Designing a helical minibinder against a DUF302 domain-containing protein

The chemical problem at this site was how to cover greasy and charged surface with one small protein. The target, a DUF302 domain-containing protein, presented mostly helical surface on which aromatic and aliphatic side chains lay among amides, acids and many basic groups. Burying nonpolar surface is generally favorable, but burying a polar group costs it its water.

The target sequence: MQYGYKKNLDLPFLEAVEKTKKELMNEGFGVLTEINLKATLKNKLGVDYPECIIFGACNPQFAYSSLLAENGISLFLPCNVVVQEEEGQVSVSTILPRILAKVIGNRRLSKISKIVEGKLKKVVDSVS

The starting binder, 86 residues long: SGLTPEERRREREREIRMLRRNLRDQKRNTRVDVQVLREVLRDRKRRGESERSVRQAEEGIEFLKRFEKRYVREHRERLAELLRMQ

Co-folded model of the target and the binder:
């Protein structure tokens, strides 16, 4: 089962980061967390890792409804959206929320997860 | 700002399209979330969960409906404002 949805971009890394944040906001997601893995690995271990920024994306309405349907989904929130560079290739990718609903085994989450996944795919598809 | 009149018109048109799309999306989002919470409510009652637990699901449904009304009102007001500028 695929856990992610990924698109390669013909954009500089920093521009991809900014456009990804803009598209997340357009689809109703707040960016609750931002982790710079390159900077973190350099700071903690002294290693050079390629550009990689992880956004924790959250739509508060869907999060509230999901938490009422399944309290334990908090372990999987927020939804990660990643902008990264590998060998000069910039990409954007997102977690597929329906995989989380399947792992948890709560059928009520599937309806919400389908909408969230469609919106996250639209974010990825719209970054250009 | 430094925008030309034509550039301002295009920005207004983009915002109008976005507001209309967001209004449609919000109606669907609320419908789906309310459906889900109604199922949660039925299941909590069937399982004999506490009155507090049942009320939590009821309050969730009531909140979603109020949130939609406020969201729709605010978006309609902004839309009307933009349409007057044309």

Every structure and binding effect described here was computed, and none was measured. Two binder helices faced the target, the first supplying most of the contacts. Each mutant carried several substitutions in the binder and was compared with the baseline, the best design up to that point.

1. The first mutant changed E to Y at position 39 and L to K at position 64. E39 had formed a salt bridge with target K111 and lain against R108, while L64 had touched target Q61. Predicted binding was weaker. K64 hydrogen-bonded to Q61, but Y39 kept only the R108 contact, and binder D25 and D33 also lost polar contacts. The missing salt bridges probably outweighed the new bond.

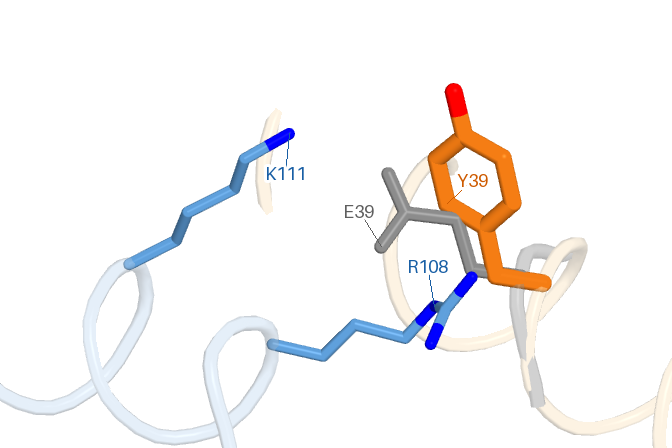
E to Y at position 39 beside target R108 and K111, with the old side chain gray, the new one orange and target residues blue. In every panel, a dashed line is a polar contact in that particular model; the description keeps to bonds found in a majority of the models.

2. Next came N to S at position 29, which rested on target F62, and E to H at position 68, which had no steady partner. The pair was predicted to be neutral. Serine still reached F62 and histidine found no partner, leaving the baseline in place.

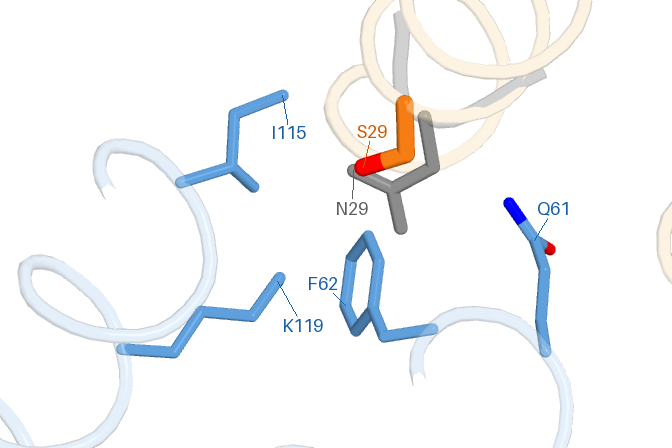
N to S at position 29, with target Q61, F62, I115 and K119.

3. This mutant combined D to L at position 33 with L to V at position 64. D33 had hydrogen-bonded to target Q61 and S65 while lying against F62, and L64 had touched Q61. The substitutions were predicted to stabilize the complex, and both entered the baseline. L33 nestled against target Q61, F62 and I112, whereas V64 only grazed S65. Binder N29 and L37 gained contacts, though D25 lost its salt bridge to target K119. Plausibly, leucine suited these greasy neighbors better than a charge that had to shed water.

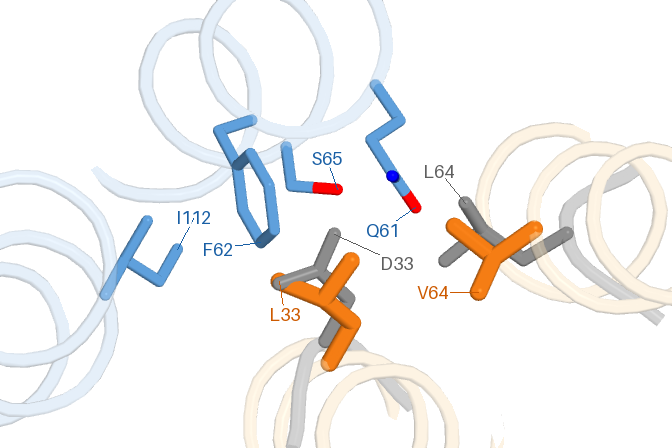
D to L at position 33 and L to V at position 64, with target Q61, F62, S65 and I112.

4. The substitutions were M to Y at position 18, which lay against target N26, and R to K at position 44, which hydrogen-bonded to the backbone of target L68. Predicted affinity was lower. Y18 gained hydrogen bonds to target E23 and S126, but K44 held no steady contact. Lysine may have lacked the reach to replace arginine's backbone bond.

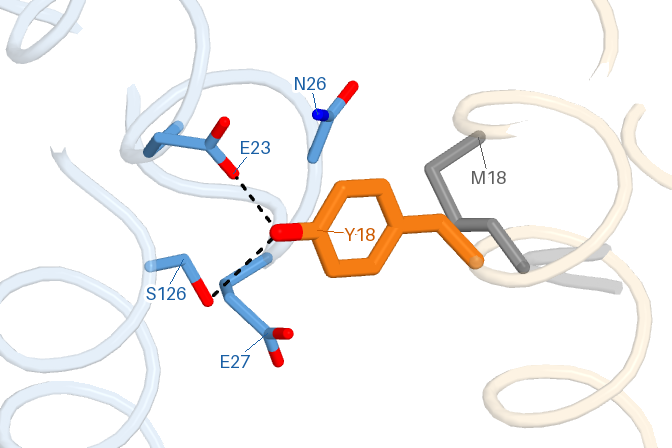
M to Y at position 18, with target E23, N26, E27 and S126.

5. Here N to V at position 22 accompanied F to W at position 63. N22 had scarcely met target N26, and F63 had leaned on target Y64. Together they were predicted to improve binding, and both were kept. V22 remained peripheral, but W63 spread across target P60, Q61 and Y64, and binder T30 and the V64 backbone gained hydrogen bonds to Q61. The larger ring probably helped seat both helices around that glutamine.

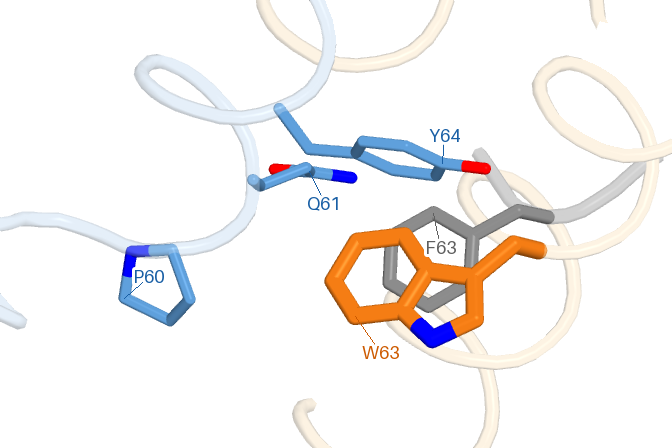
F to W at position 63, with target P60, Q61 and Y64.

6. This mutant carried R to I at position 21, Q to G at position 56 and F to Y at position 67. R21 had paired with target E27 and lain against K122, Q56 had touched target L68, and F67 had covered target P60 and Q61. The combination was predicted to be deleterious. Y67 preserved the ring's contacts, but I21 and G56 hardly reached the target, suggesting a cost from the lost salt bridge and packing.

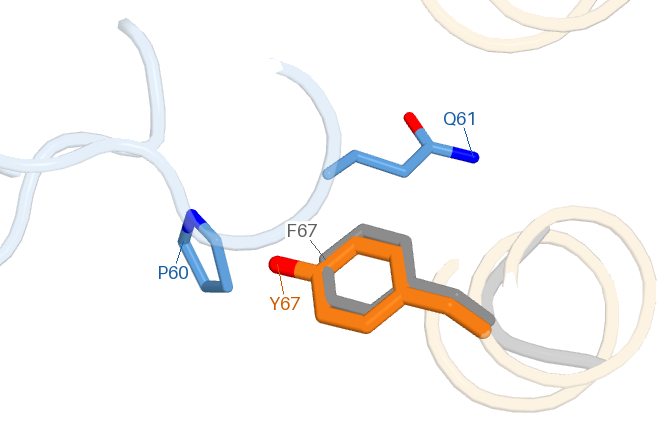
F to Y at position 67, with target P60 and Q61.

7. M to L at position 18 came with R to Q at position 21 and E to A at position 39. M18 had touched target N26, R21 had paired with target E27, and E39 by now bridged target R107, R108 and K111. Binding was predicted to be weaker. L18 kept its contact and Q21 hydrogen-bonded to target K122, but the salt bridges at both 21 and 39 vanished, the likeliest cause.

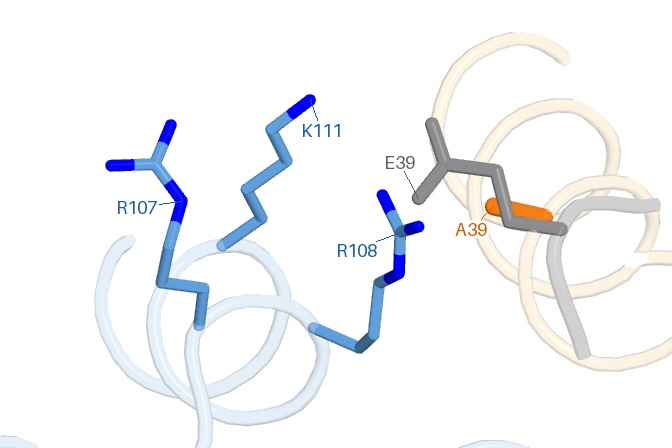
E to A at position 39, with target R107, R108 and K111.

8. The next pair was V to I at position 32, against target I115, and E to Q at position 68, at the fringe of target Q61. Predicted affinity was essentially unchanged, and the baseline stood. Both replacements repeated the old contacts, so the extra methyl group apparently added little.

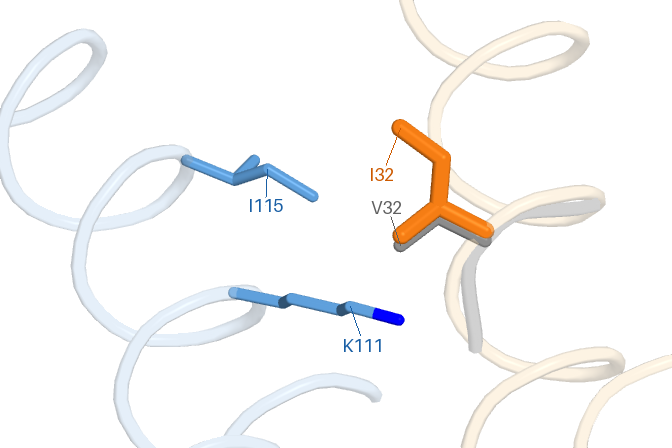
V to I at position 32, with target K111 and I115.

9. This mutant changed R to K at position 44, Q to N at position 56 and F to A at position 67. R44 and Q56 had held target L68, and F67 had covered target P60 and Q61. The set was predicted to destabilize the complex. K44 and N56 only brushed the target, and A67 lost steady contact. All three side chains were smaller and probably fell short.

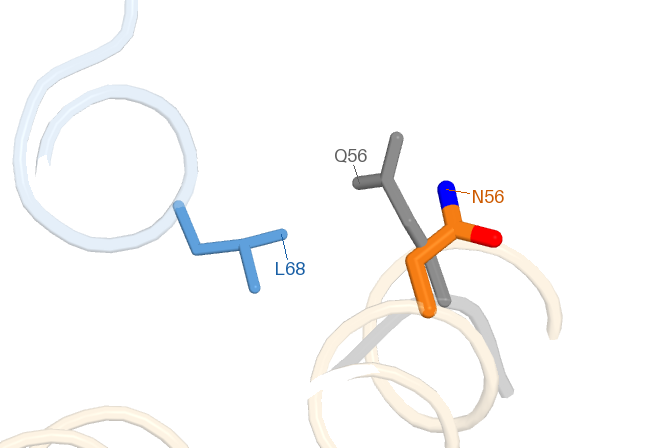
Q to N at position 56, with target L68.

10. V to L at position 36 joined L to Q at position 37 and F to Y at position 67. The old residues had touched target R108 and K111, S65 and L68, and P60 and Q61, respectively. These substitutions were predicted to impair binding. L36 additionally reached target I112, Q37 hydrogen-bonded to the S65 backbone, and Y67 kept its contacts, but binder E39 lost its bridge to K111. Crowding near E39, or a polar amide against L68, may have been responsible.

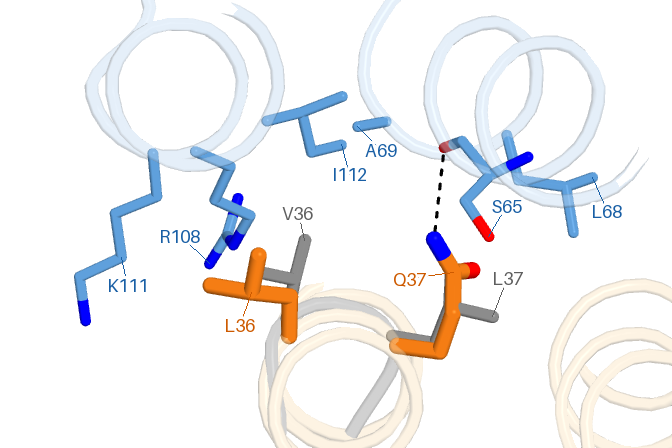
V to L at position 36 and L to Q at position 37, with target S65, L68, A69, R108, K111 and I112.

11. Q to M at position 56, on target L68, was paired with F to Y at position 67, on target P60 and Q61. The predicted effect was neutral, and neither was retained. Contacts were unchanged, suggesting that both substitutions were tolerated and that tyrosine had not driven the losses in mutants 6 and 10.

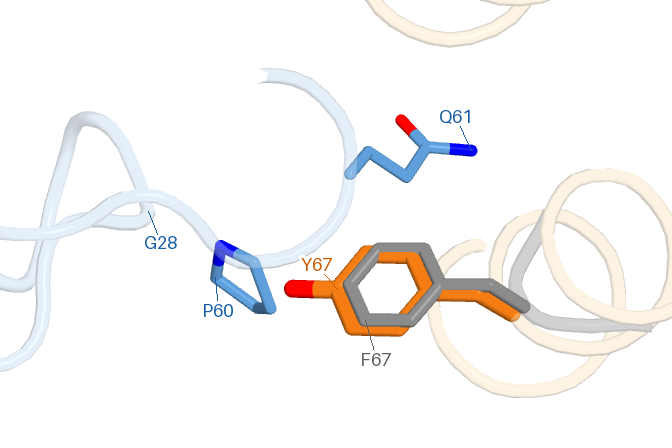
F to Y at position 67, with target G28, P60 and Q61.

12. This mutant took L to S at position 33, Q to N at position 56 and F to L at position 67. L33 had contacted target Q61, F62 and I112, Q56 had touched L68, and F67 had covered P60 and Q61. Predicted binding was much weaker. S33 hydrogen-bonded to Q61 but left F62 and I112, N56 barely reached the target, and L67 lost P60. One hydrogen bond apparently could not repay so much nonpolar packing.

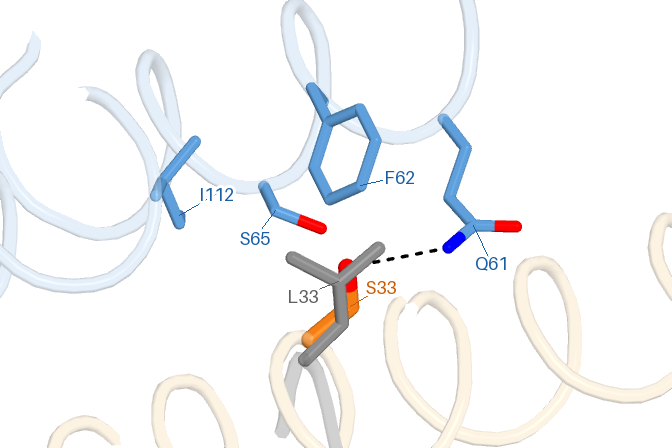
L to S at position 33, with target Q61, F62, S65 and I112.

13. The substitutions were R to E at position 21, W to Y at position 63 and E to S at position 68. R21 had paired with target E27, W63 had spanned target P60, Q61 and Y64, and E68 had grazed Q61. Affinity was predicted to be lower. E21 bridged to target K122 instead, S68 had no steady partner, and Y63 missed P60. The Q61 hydrogen bonds gained in mutant 5 also disappeared, consistent with tryptophan having supported them.

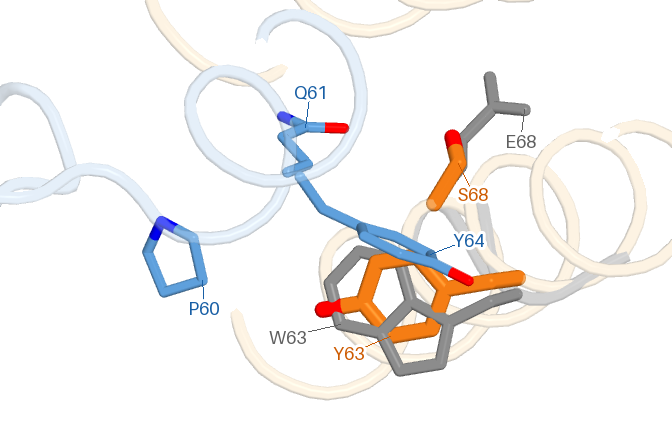
W to Y at position 63 and E to S at position 68, with target P60, Q61 and Y64.

14. R to V at position 21, E to Y at position 39 and G to K at position 60 came together. R21 and E39 had supplied salt bridges, while G60 lay just within reach of target Y64 and L68. The mutant was predicted to be strongly deleterious. No reliable bound arrangement emerged, so lost charge pairing and crowding at position 60 remained only guesses.

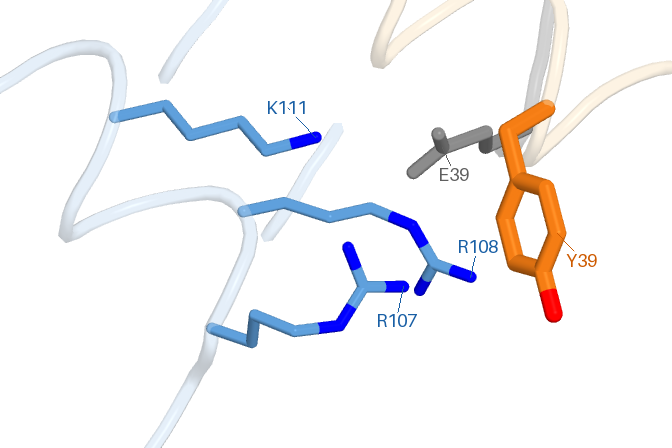
E to Y at position 39, laid onto the earlier design's pose, with target R107, R108 and K111.

15. This mutant had R to Y at position 21, V to H at position 22 and G to N at position 60. R21 had paired with target E27, and the other two had only skimmed the target. The changes were predicted to impair binding severely. Again the binder could not be placed with confidence, so contacts offered no explanation, although both such mutants had replaced R21 and G60.

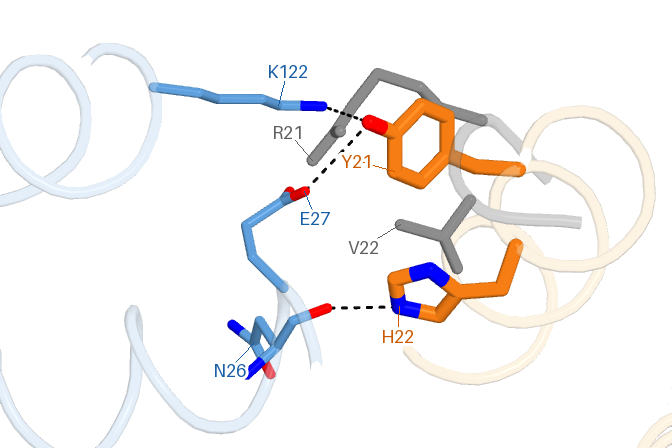
R to Y at position 21 and V to H at position 22, with target N26, E27 and K122.

16. M to H at position 18, against target N26, was combined with V to Y at position 40, against target A69. Predicted affinity was far lower. H18 and Y40 hydrogen-bonded to the backbones of target N26 and L68, respectively, but binder R44 lost its own bond to L68. The bulky tyrosine may have displaced the arginine.

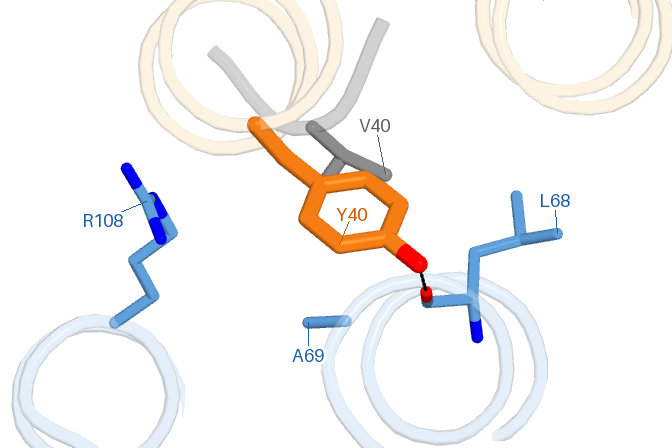
V to Y at position 40, with target L68, A69 and R108.

17. This mutant carried E to R at position 13, D to E at position 25 and F to Y at position 67. Neither E13 nor D25 had a steady partner in the baseline, while F67 covered target P60 and Q61. The combination was predicted to be beneficial, and all three were kept. R13 made no steady contact and Y67 matched the old ring. E25 formed a salt bridge with target K119, despite sitting near the like-charged E27. Glutamate's extra reach was a plausible reason, though it was never tested alone.

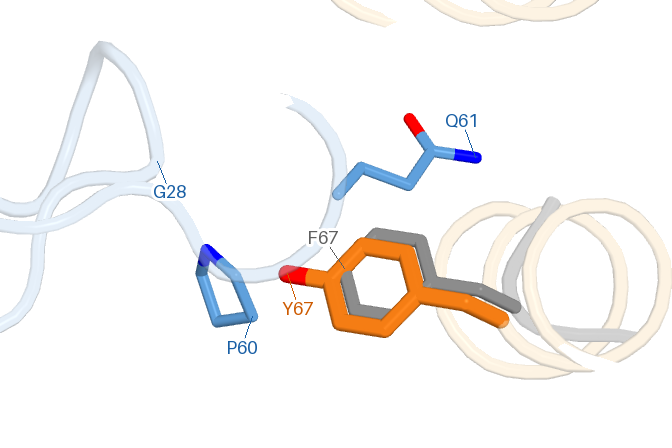
F to Y at position 67, with target G28, P60 and Q61.

The best design was mutant 17, which also carried the substitutions of mutants 3 and 5. Its modelled interface was confident, and its predicted binding was much stronger than the starting binder's.

The final sequence: SGLTPEERRRERRREIRMLRRVLREQKRNTRVLVQVLREVLRDRKRRGESERSVRQAEEGIEWVKRYEKRYVREHRERLAELLRMQ

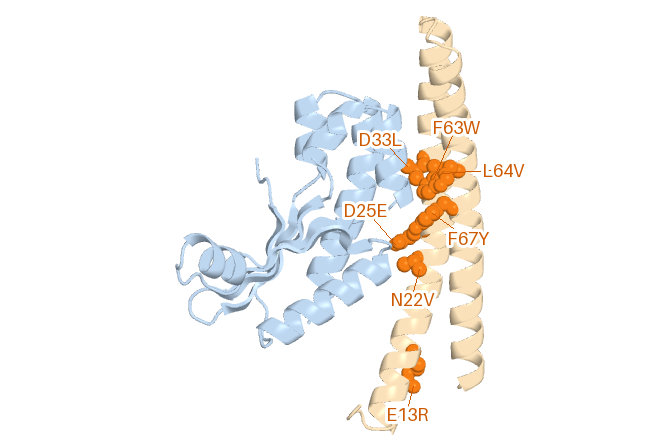
The whole final complex, with the target pale blue, the binder pale orange and side chains that differ from the start as orange spheres.

Because substitutions came in groups, the lessons for single positions remained inferences. The predictions favored a nonpolar center: binder L33 against target F62 and I112, L37 against target L68, and compact valines at 36 and 40. On the second helix they favored tryptophan at 63 and an aromatic ring at 67 over target P60 and Q61, with a side chain as long as glutamine or methionine at 56.

Around that center, they favored long charged side chains: binder R21 for target E27, E25 for target K119, E39 for the basic cluster of target R107, R108 and K111, and R44 for the target L68 backbone. They disfavored designs that removed these charges, shortened well-packed side chains, put polar groups at 33 or 37, or added bulk at 40 or 60. New hydrogen bonds repeatedly failed to rescue predicted binding when existing packing or polar contacts were lost.